# Substitutions in a minibinder against DinB

The target was the damage-inducible protein DinB from Acidobacteriota.

Target sequence: MRIADTLLPEWDHELAVTRRVVERIPDEKLDWKPHEKSWTLRQLATHLVGIPGWMPMIIEKDRADLAAGDANAISSPAESRAELVRRFGEYAAAARTALAGADNATLLAPWSLRNGATTFFTMPRAGVLRGFIFSHMIHHRAQLAVYLRLLDVPVPSIYGPSADESGS

Starting binder: MKYGAWAVIIAAFDAIMKGNEQSKEEARFVLNEDMKENPDDKELVSLYKQFLKYLDEGDIEGMSKAMEKISKILFEEQ

Computed backbone of the complex, before any changes:
Amino acid sequence: MRIADTLLPEWDHELAVTRRVVERIPDEKLDWKPHEKSWTLRQLATHLVGIPGWMPMIIEKDRADLAAGDANAISSPAESRAELVRRFGEYAAAARTALAGADNATLLAPWSLRNGATTFFTMPRAGVLRGFIFSHMIHHRAQLAVYLRLLDVPVPSIYGPSADESGS
Amino acid sequence: MKYGAWAVIIAAFDAIMKGNEQSKEEARFVLNEDMKENPDDKELVSLYKQFLKYLDEGDIEGMSKAMEKISKILFEEQ
Repeated sequence: MRIADTLLPEWDHELAVTRRVVERIPDEKLDWKPHEKSWTLRQLATHLVGIPGWMPMIIEKDRADLAAGDANAISSPAESRAELVRRFGEYAAAARTALAGADNATLLAPWSLRNGATTFFTMPRAGVLRGFIFSHMIHHRAQLAVYLRLLDVPVPSIYGPSADESGS
Repeated sequence: MKYGAWAVIIAAFDAIMKGNEQSKEEARFVLNEDMKENPDDKELVSLYKQFLKYLDEGDIEGMSKAMEKISKILFEEQ
């Protein structure tokens, strides 16, 4: 049984949930932040949307290198909700294609995140997907849901009902 | 709320990638909270303090080297 076959249903579910939250982002509030030390909505949303964009680099290459600029494109500040949704769809689709094509040998092999000569970590790709992609995305999605609540934007259901939506 | 190993790694990574004041403050918060949760792990606490020193200095390479050692402790190497 392929590891990828066990991850794909979770991927599809988590991306669908995340898309619903991203679709609620109010354009007029992109520069708003809940506190002077917090990220703006633009910064948080750009970061969240970029997380699936890492997947092809993780699966199809042996490493990513920050000093070489490997993450620069996915980190570019988004101008609008429409841009965020467009990027998310593009990154989610490319990530799904990469994950669907991954065999167990690839997912069990090491992958490295580097900054020039320094390696941040080396882990089996499956572990990197679990923590750096899945958990990372869920973490920032939860932050985005809180931002939406503070902005009086209806919060979609995620794992059950919210104050604004039944769990239907 | 207590932060797990991935919360530490994510916050450190975001500070390295973004380098803005907001990502730095998040890293300061998460690493300080994890130090409070693990006061007896002297090696980990020392590495967190090293990371935070390099963060304040803007030393990306220093932060990267500290994160490498931190990740080994948090995930599998210890």

All structures, and all judgments of whether a substitution strengthened, weakened or preserved binding, were computed rather than measured.

## Around target H47 and the T118–F120 strand

The first design, carrying binder substitutions K18→H, S64→W and E68→R, was predicted to preserve affinity. Originally, K18 lay against target H47, S64 hydrogen-bonded to target N115 and touched T118 and F120, and E68 met target T119. The variant could not be placed reliably, and the starting binder remained the baseline.

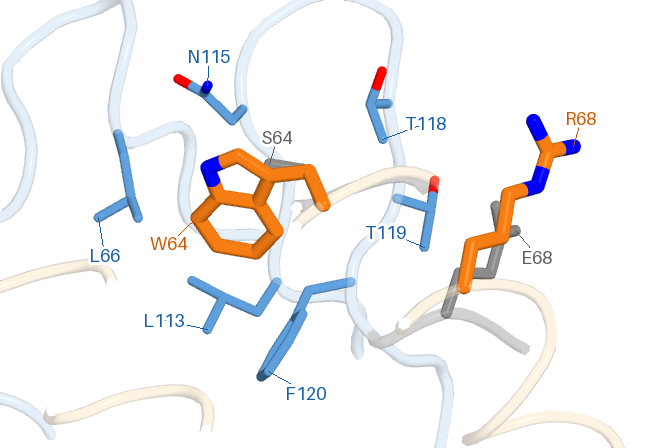
S64→W and E68→R near target N115, T118, T119 and F120, with old side chains gray, new ones orange and target residues blue. Only one of the repeated predictions is pictured each time, with dashes for its possible hydrogen bonds; a bond that most other predictions lack is treated as absent in the text.

Given I16→A, predicted binding dropped. Binder I16 had rested against target F120. The new pose was uncertain, but alanine was probably too short to cover that ring.

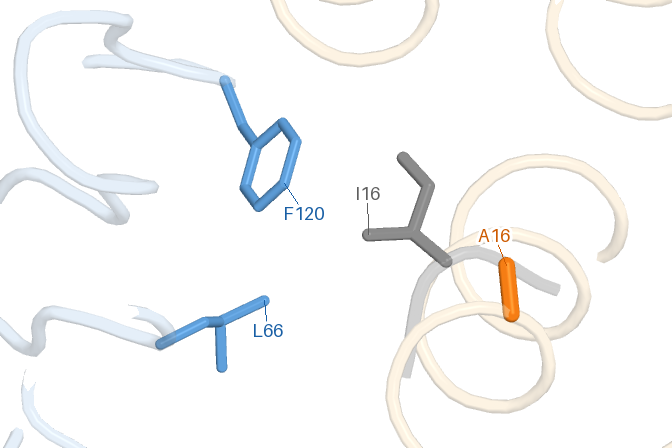
I16→A laid onto the baseline pose, beside target L66 and F120.

Modeling suggested that, upon K18→F, the binder gained affinity. Phenylalanine kept lysine's contact with target H47 and added target W39, so an aromatic ring appeared to suit these two neighbors. Binder M1 also reached target M123. This design became the baseline.

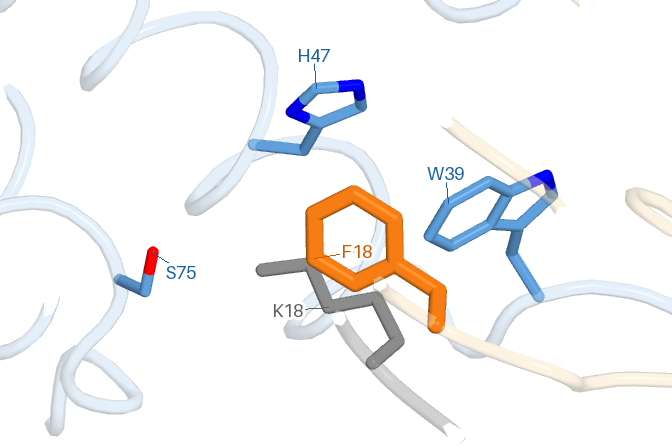
K18→F with target W39, H47 and S75.

The takeaway for E68→Q was that computed binding held steady. Glutamine still touched target T118 and T119 but lost glutamate's hydrogen bond to the T119 backbone, and binder M1 left target M123. Neither contact seemed essential, and the baseline stood.

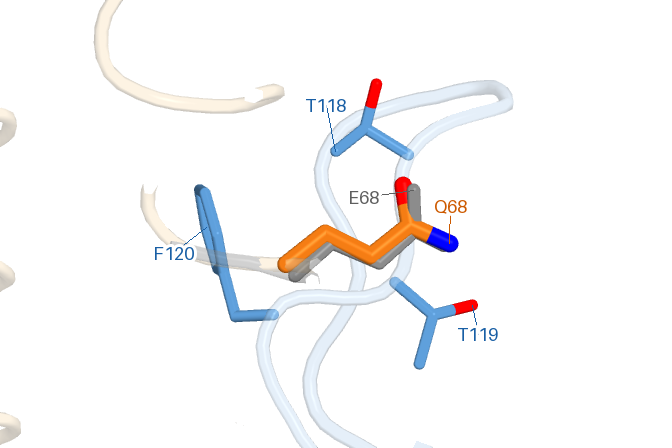
E68→Q beside target T118, T119 and F120.

The design with E21→Q, S64→D and E68→Q was predicted to lower affinity. Binder E21 had touched target K37, while S64 and E68 lay along the target strand. No dependable pose emerged. Since E68→Q alone had been neutral, suspicion fell on the other two substitutions.

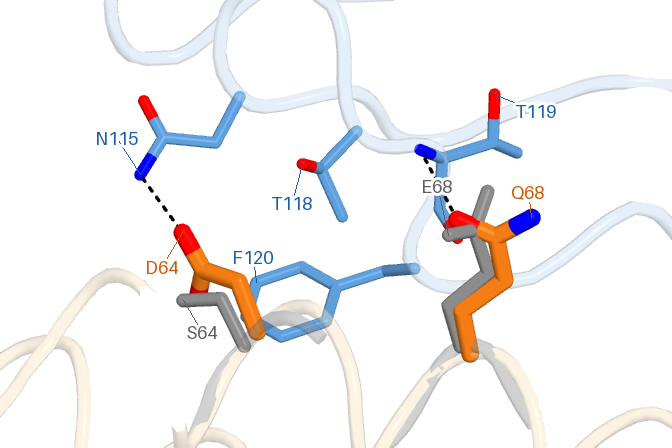
S64→D and E68→Q near target N115, T118, T119 and F120.

## The target's histidines, G131–F132 surface and K37–W39 loop

With D14→E, modeled binding rose, and the substitution was carried forward. Both acids hydrogen-bonded to target H47, H136 and H140, so glutamate's extra methylene may have allowed a more comfortable fit to the same partners. Elsewhere, binder I10, F13 and N20 gained contacts with target F132, F120 and W39, respectively, while binder F13, M17 and E26 lost theirs with target H136, L66 and Q143.

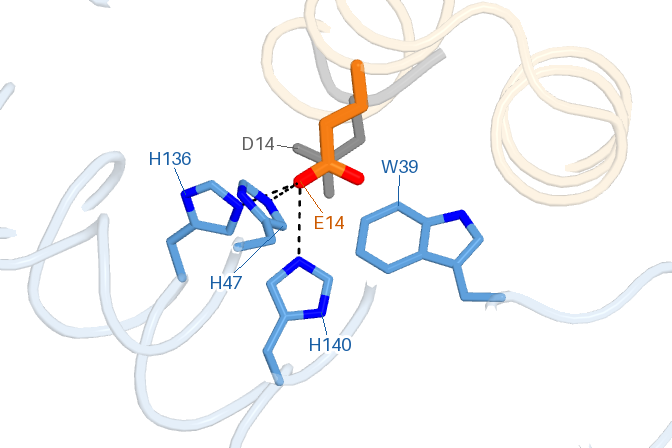
D14→E among target H47, H136 and H140.

Upon E14→A, E26→I and S64→G, modeling suggested a large loss of affinity, with no trustworthy pose. Alanine could not replace the bonds from binder E14 to the target histidines. That seemed the likeliest cause, since E26 had only grazed target Q143 and S64 had touched just target T118, but the effects were not separated.

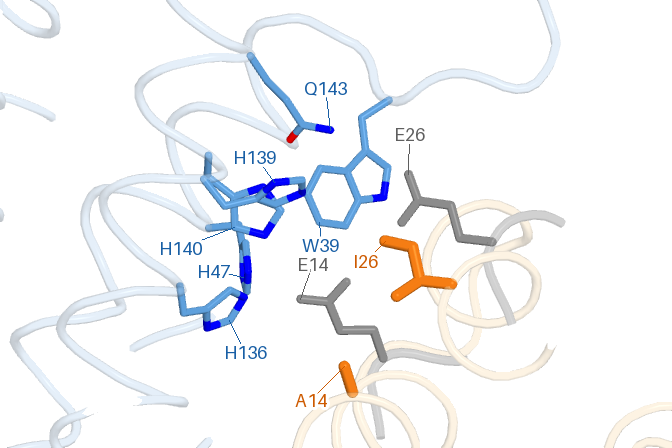
E14→A and E26→I with target H47, H136, H140 and Q143.

For W6→V, the takeaway was that predicted binding deteriorated sharply. Tryptophan had spread across target F121, G127, V128, G131 and F132, whereas valine reached only G131. Binder F75 also lost target F121. Glycines leave shallow hollows on a helix, which a broad indole ring probably filled far better than valine.

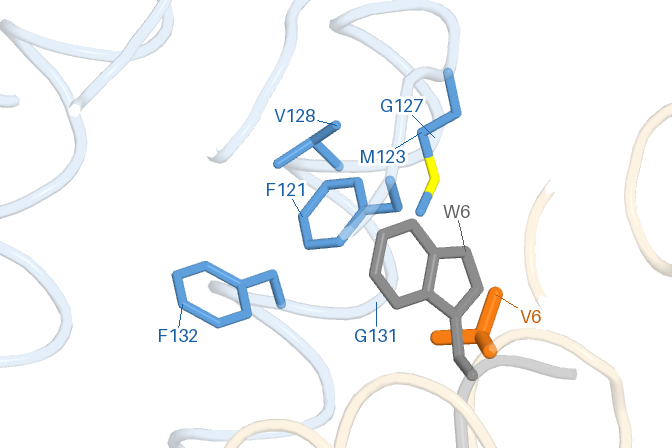
W6→V against target F121, G127, V128, G131 and F132.

The combination N20→D, Q22→H and E68→Q was predicted to enhance affinity and became the baseline. D20 retained a hydrogen bond to target W39. H22 stayed against target S38 and W39 but lacked glutamine's bonds to the loop's backbone, while Q68 kept its strand contacts. Binder W6 and E21 lost target G127 and K37, respectively. These contacts did not explain the gain.

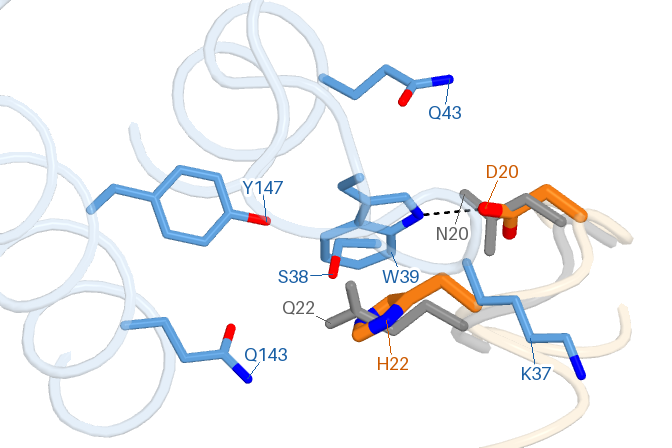
N20→D and Q22→H by target K37, S38 and W39.

Given E14→I, E21→S and S64→H, computed binding fell steeply, and the pose was unresolved. Binder E21 had merely brushed target K37, and S64 had met target T118 and F120. Isoleucine cannot hydrogen-bond through its side chain, so losing the link to the target histidines was again a plausible cause.

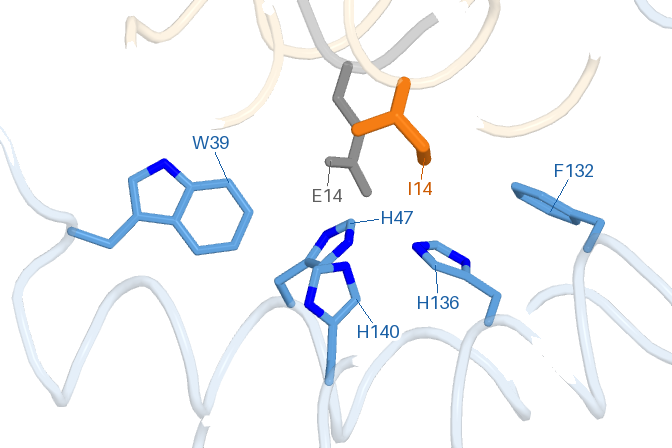
E14→I among target H47, H136 and H140.

Modeling suggested that I10→L, E14→R and E25→Q cost the binder much of its affinity. Binder I10 had lain against target F132 and H136, and E25 had formed a salt bridge with target K37. Removing that charge pair or putting a long cation among the target histidines could each have hurt, though no reliable pose showed how.

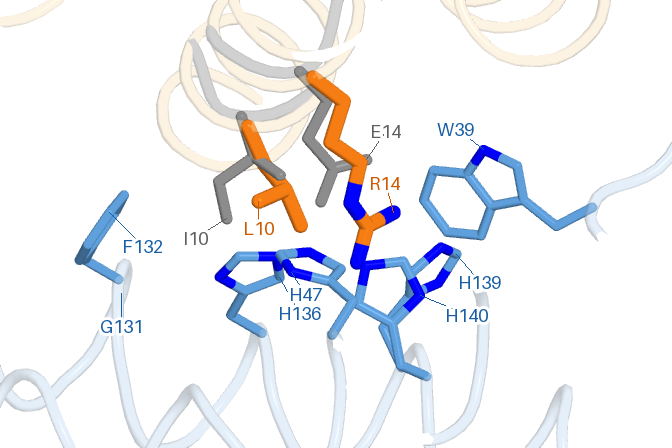
I10→L and E14→R laid onto the baseline pose, with target H47, F132, H136 and H140.

## The target surface around L66 and S75

The takeaway for K2→R, A12→M and M17→F was that predicted binding improved, and all three entered the baseline. Binder positions 2 and 12 had no lasting target contact before or after. M17 had only skimmed target A71 and S75, whereas F17 settled against both and L66, making the ring the likeliest, though unproven, contributor. Binder H22 also gained a backbone hydrogen bond with target K37, while E14 packed less closely against target H47.

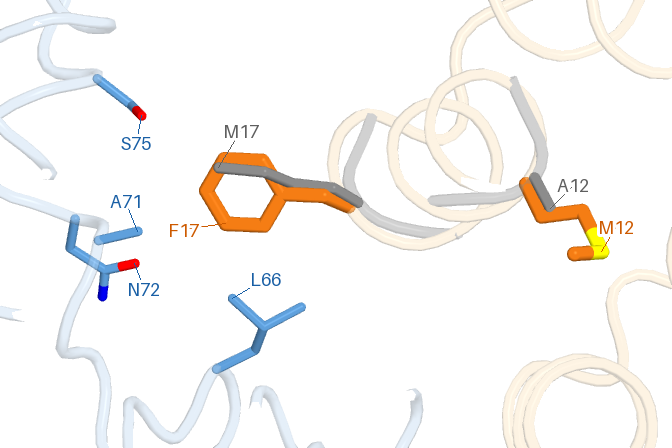
M17→F and A12→M with target L66, A71, N72 and S75.

The design with F13→M, F18→W and H22→R was computed to lower affinity. M13 gave up target W54 and L113 while gaining F120. W18 hydrogen-bonded to target H47 and reached S75 but left W39, and R22 touched target K37 without the backbone bond. Lost aromatic packing may have outweighed the additions.

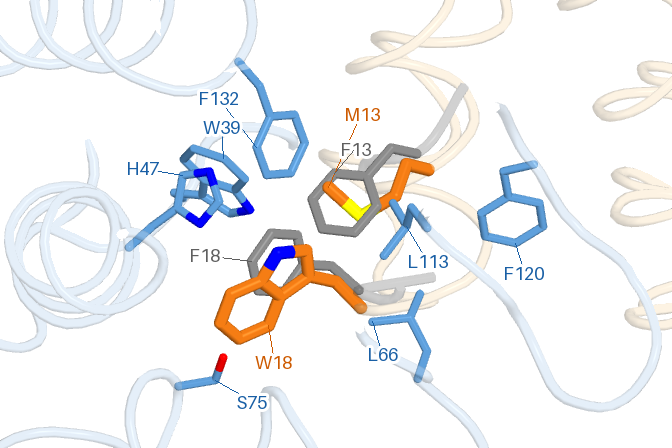
F13→M and F18→W with target W39, H47, L66, L113 and F132.

## Target F121 and M123, and the neighboring helices

With E25→N, K65→R and F75→M, predicted binding stayed level, leaving the baseline unchanged. Binder positions 25 and 65 remained at the fringes of target K37 and T118, respectively. Methionine covered target F121 and M123 as phenylalanine had, apparently an adequate hydrophobic replacement. Binder M1 and W6 also reached target M123.

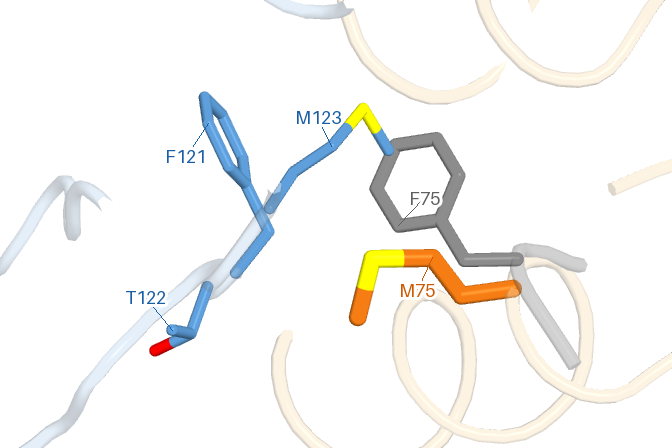
F75→M beside target F121 and M123.

Modeling suggested that, upon I16→F, F17→Y and F75→L, the binder lost affinity. F16 added target L66 and N115 to its F120 contact, Y17 added hydrogen bonds to target N72 and the A71 backbone, and L75 kept the existing partners. The contacts left the loss unexplained, although crowding or the cost of taking a hydroxyl out of water might have contributed.

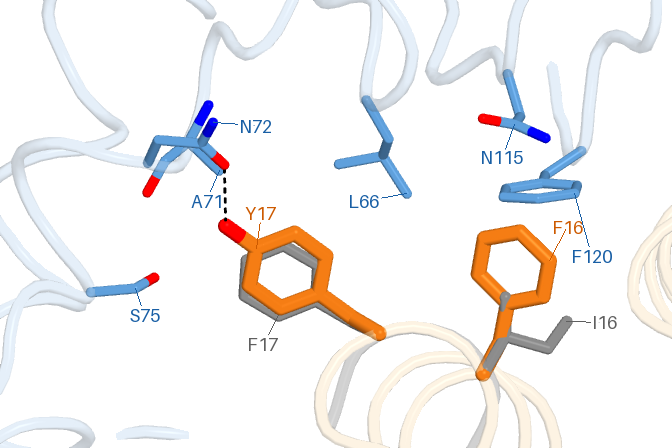
I16→F and F17→Y near target L66, A71, N72, N115 and F120.

For E14→S, the takeaway was that modeled binding deteriorated. Glutamate had bonded to target H47, H136 and H140, whereas serine made no persistent target contact. This design isolated binder position 14 and suggested that polarity was insufficient without an acid's reach or charge.

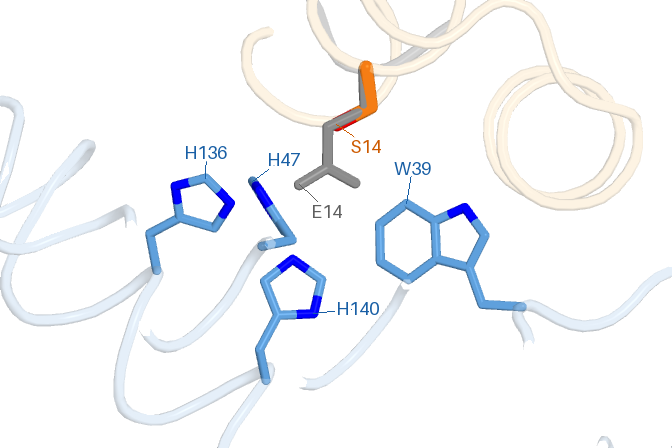
E14→S with target H47, H136 and H140.

The design with F17→Q, M67→L and Q68→R was predicted to weaken binding. Q17 exchanged packing against target L66, A71 and S75 for a hydrogen bond to S75, plausibly a poor trade on a partly nonpolar patch. L67 kept target F120, but R68 lost target T118 and binder S64 lost its bond to target N115, so the cause may have been shared.

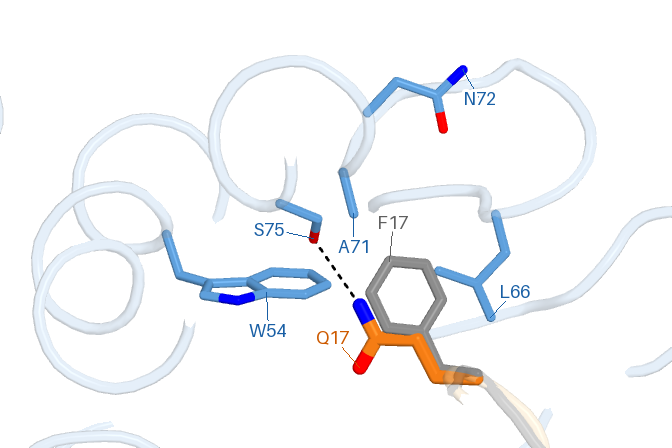
F17→Q near target L66, A71 and S75.

Given F75→L alone, computed binding stayed level, and the substitution was not kept. Leucine preserved the contacts with target F121 and M123, and binder M1 also met the latter. This tolerance suggested that the earlier loss involving F75→L had come from I16→F, F17→Y or their combination.

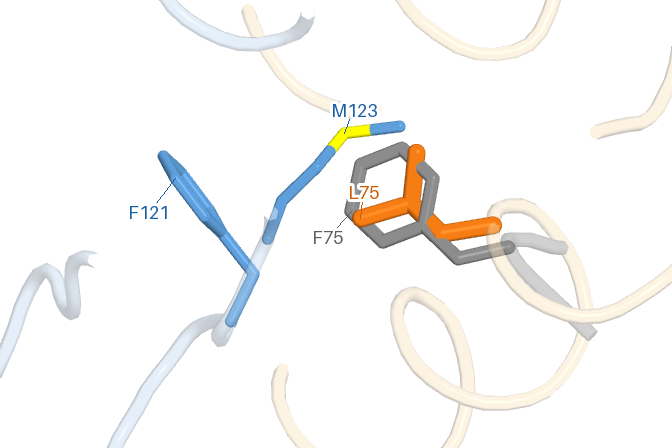
F75→L beside target F121 and M123.

## The whole interface

The best design carried K2→R, A12→M, D14→E, M17→F, K18→F, N20→D, Q22→H and E68→Q. Its interface was modeled with confidence, and its predicted binding was far better than that of the starting binder.

Final binder: MRYGAWAVIIAMFEAIFFGDEHSKEEARFVLNEDMKENPDDKELVSLYKQFLKYLDEGDIEGMSKAMQKISKILFEEQ

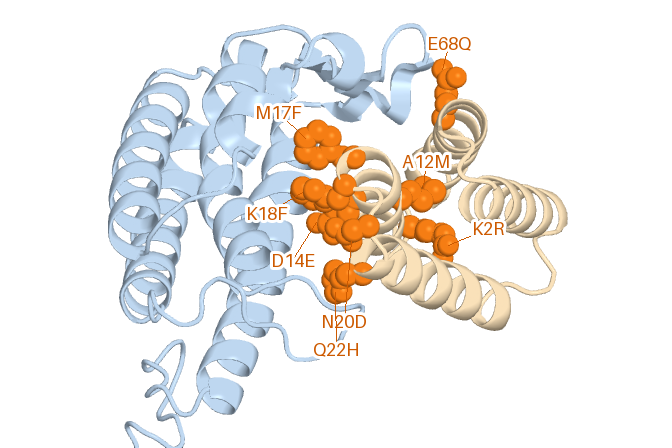
The final complex, with the target pale blue, the binder pale orange and side chains that differ from the start as orange spheres.

The predictions favored an acid at binder position 14, preferably glutamate, facing target H47, H136 and H140. Along the same binder helix, they favored substantial hydrophobic side chains: W6 over target G131 and F132, I16 on target F120, and F18 against target W39 and H47. Support for binder F13 and F17 near target L66, and for binder D20 and H22 near target W39, came only from combined substitutions.

Along the target strand, the predictions were more permissive, accepting glutamate or glutamine at binder position 68 and phenylalanine, leucine or methionine at 75. They disfavored shrinking binder W6 or I16 and every design that removed the acid at 14. Designs that added bulk or hydrogen bonds in place of binder I16, F17 or F18 also fared worse, though always alongside other substitutions.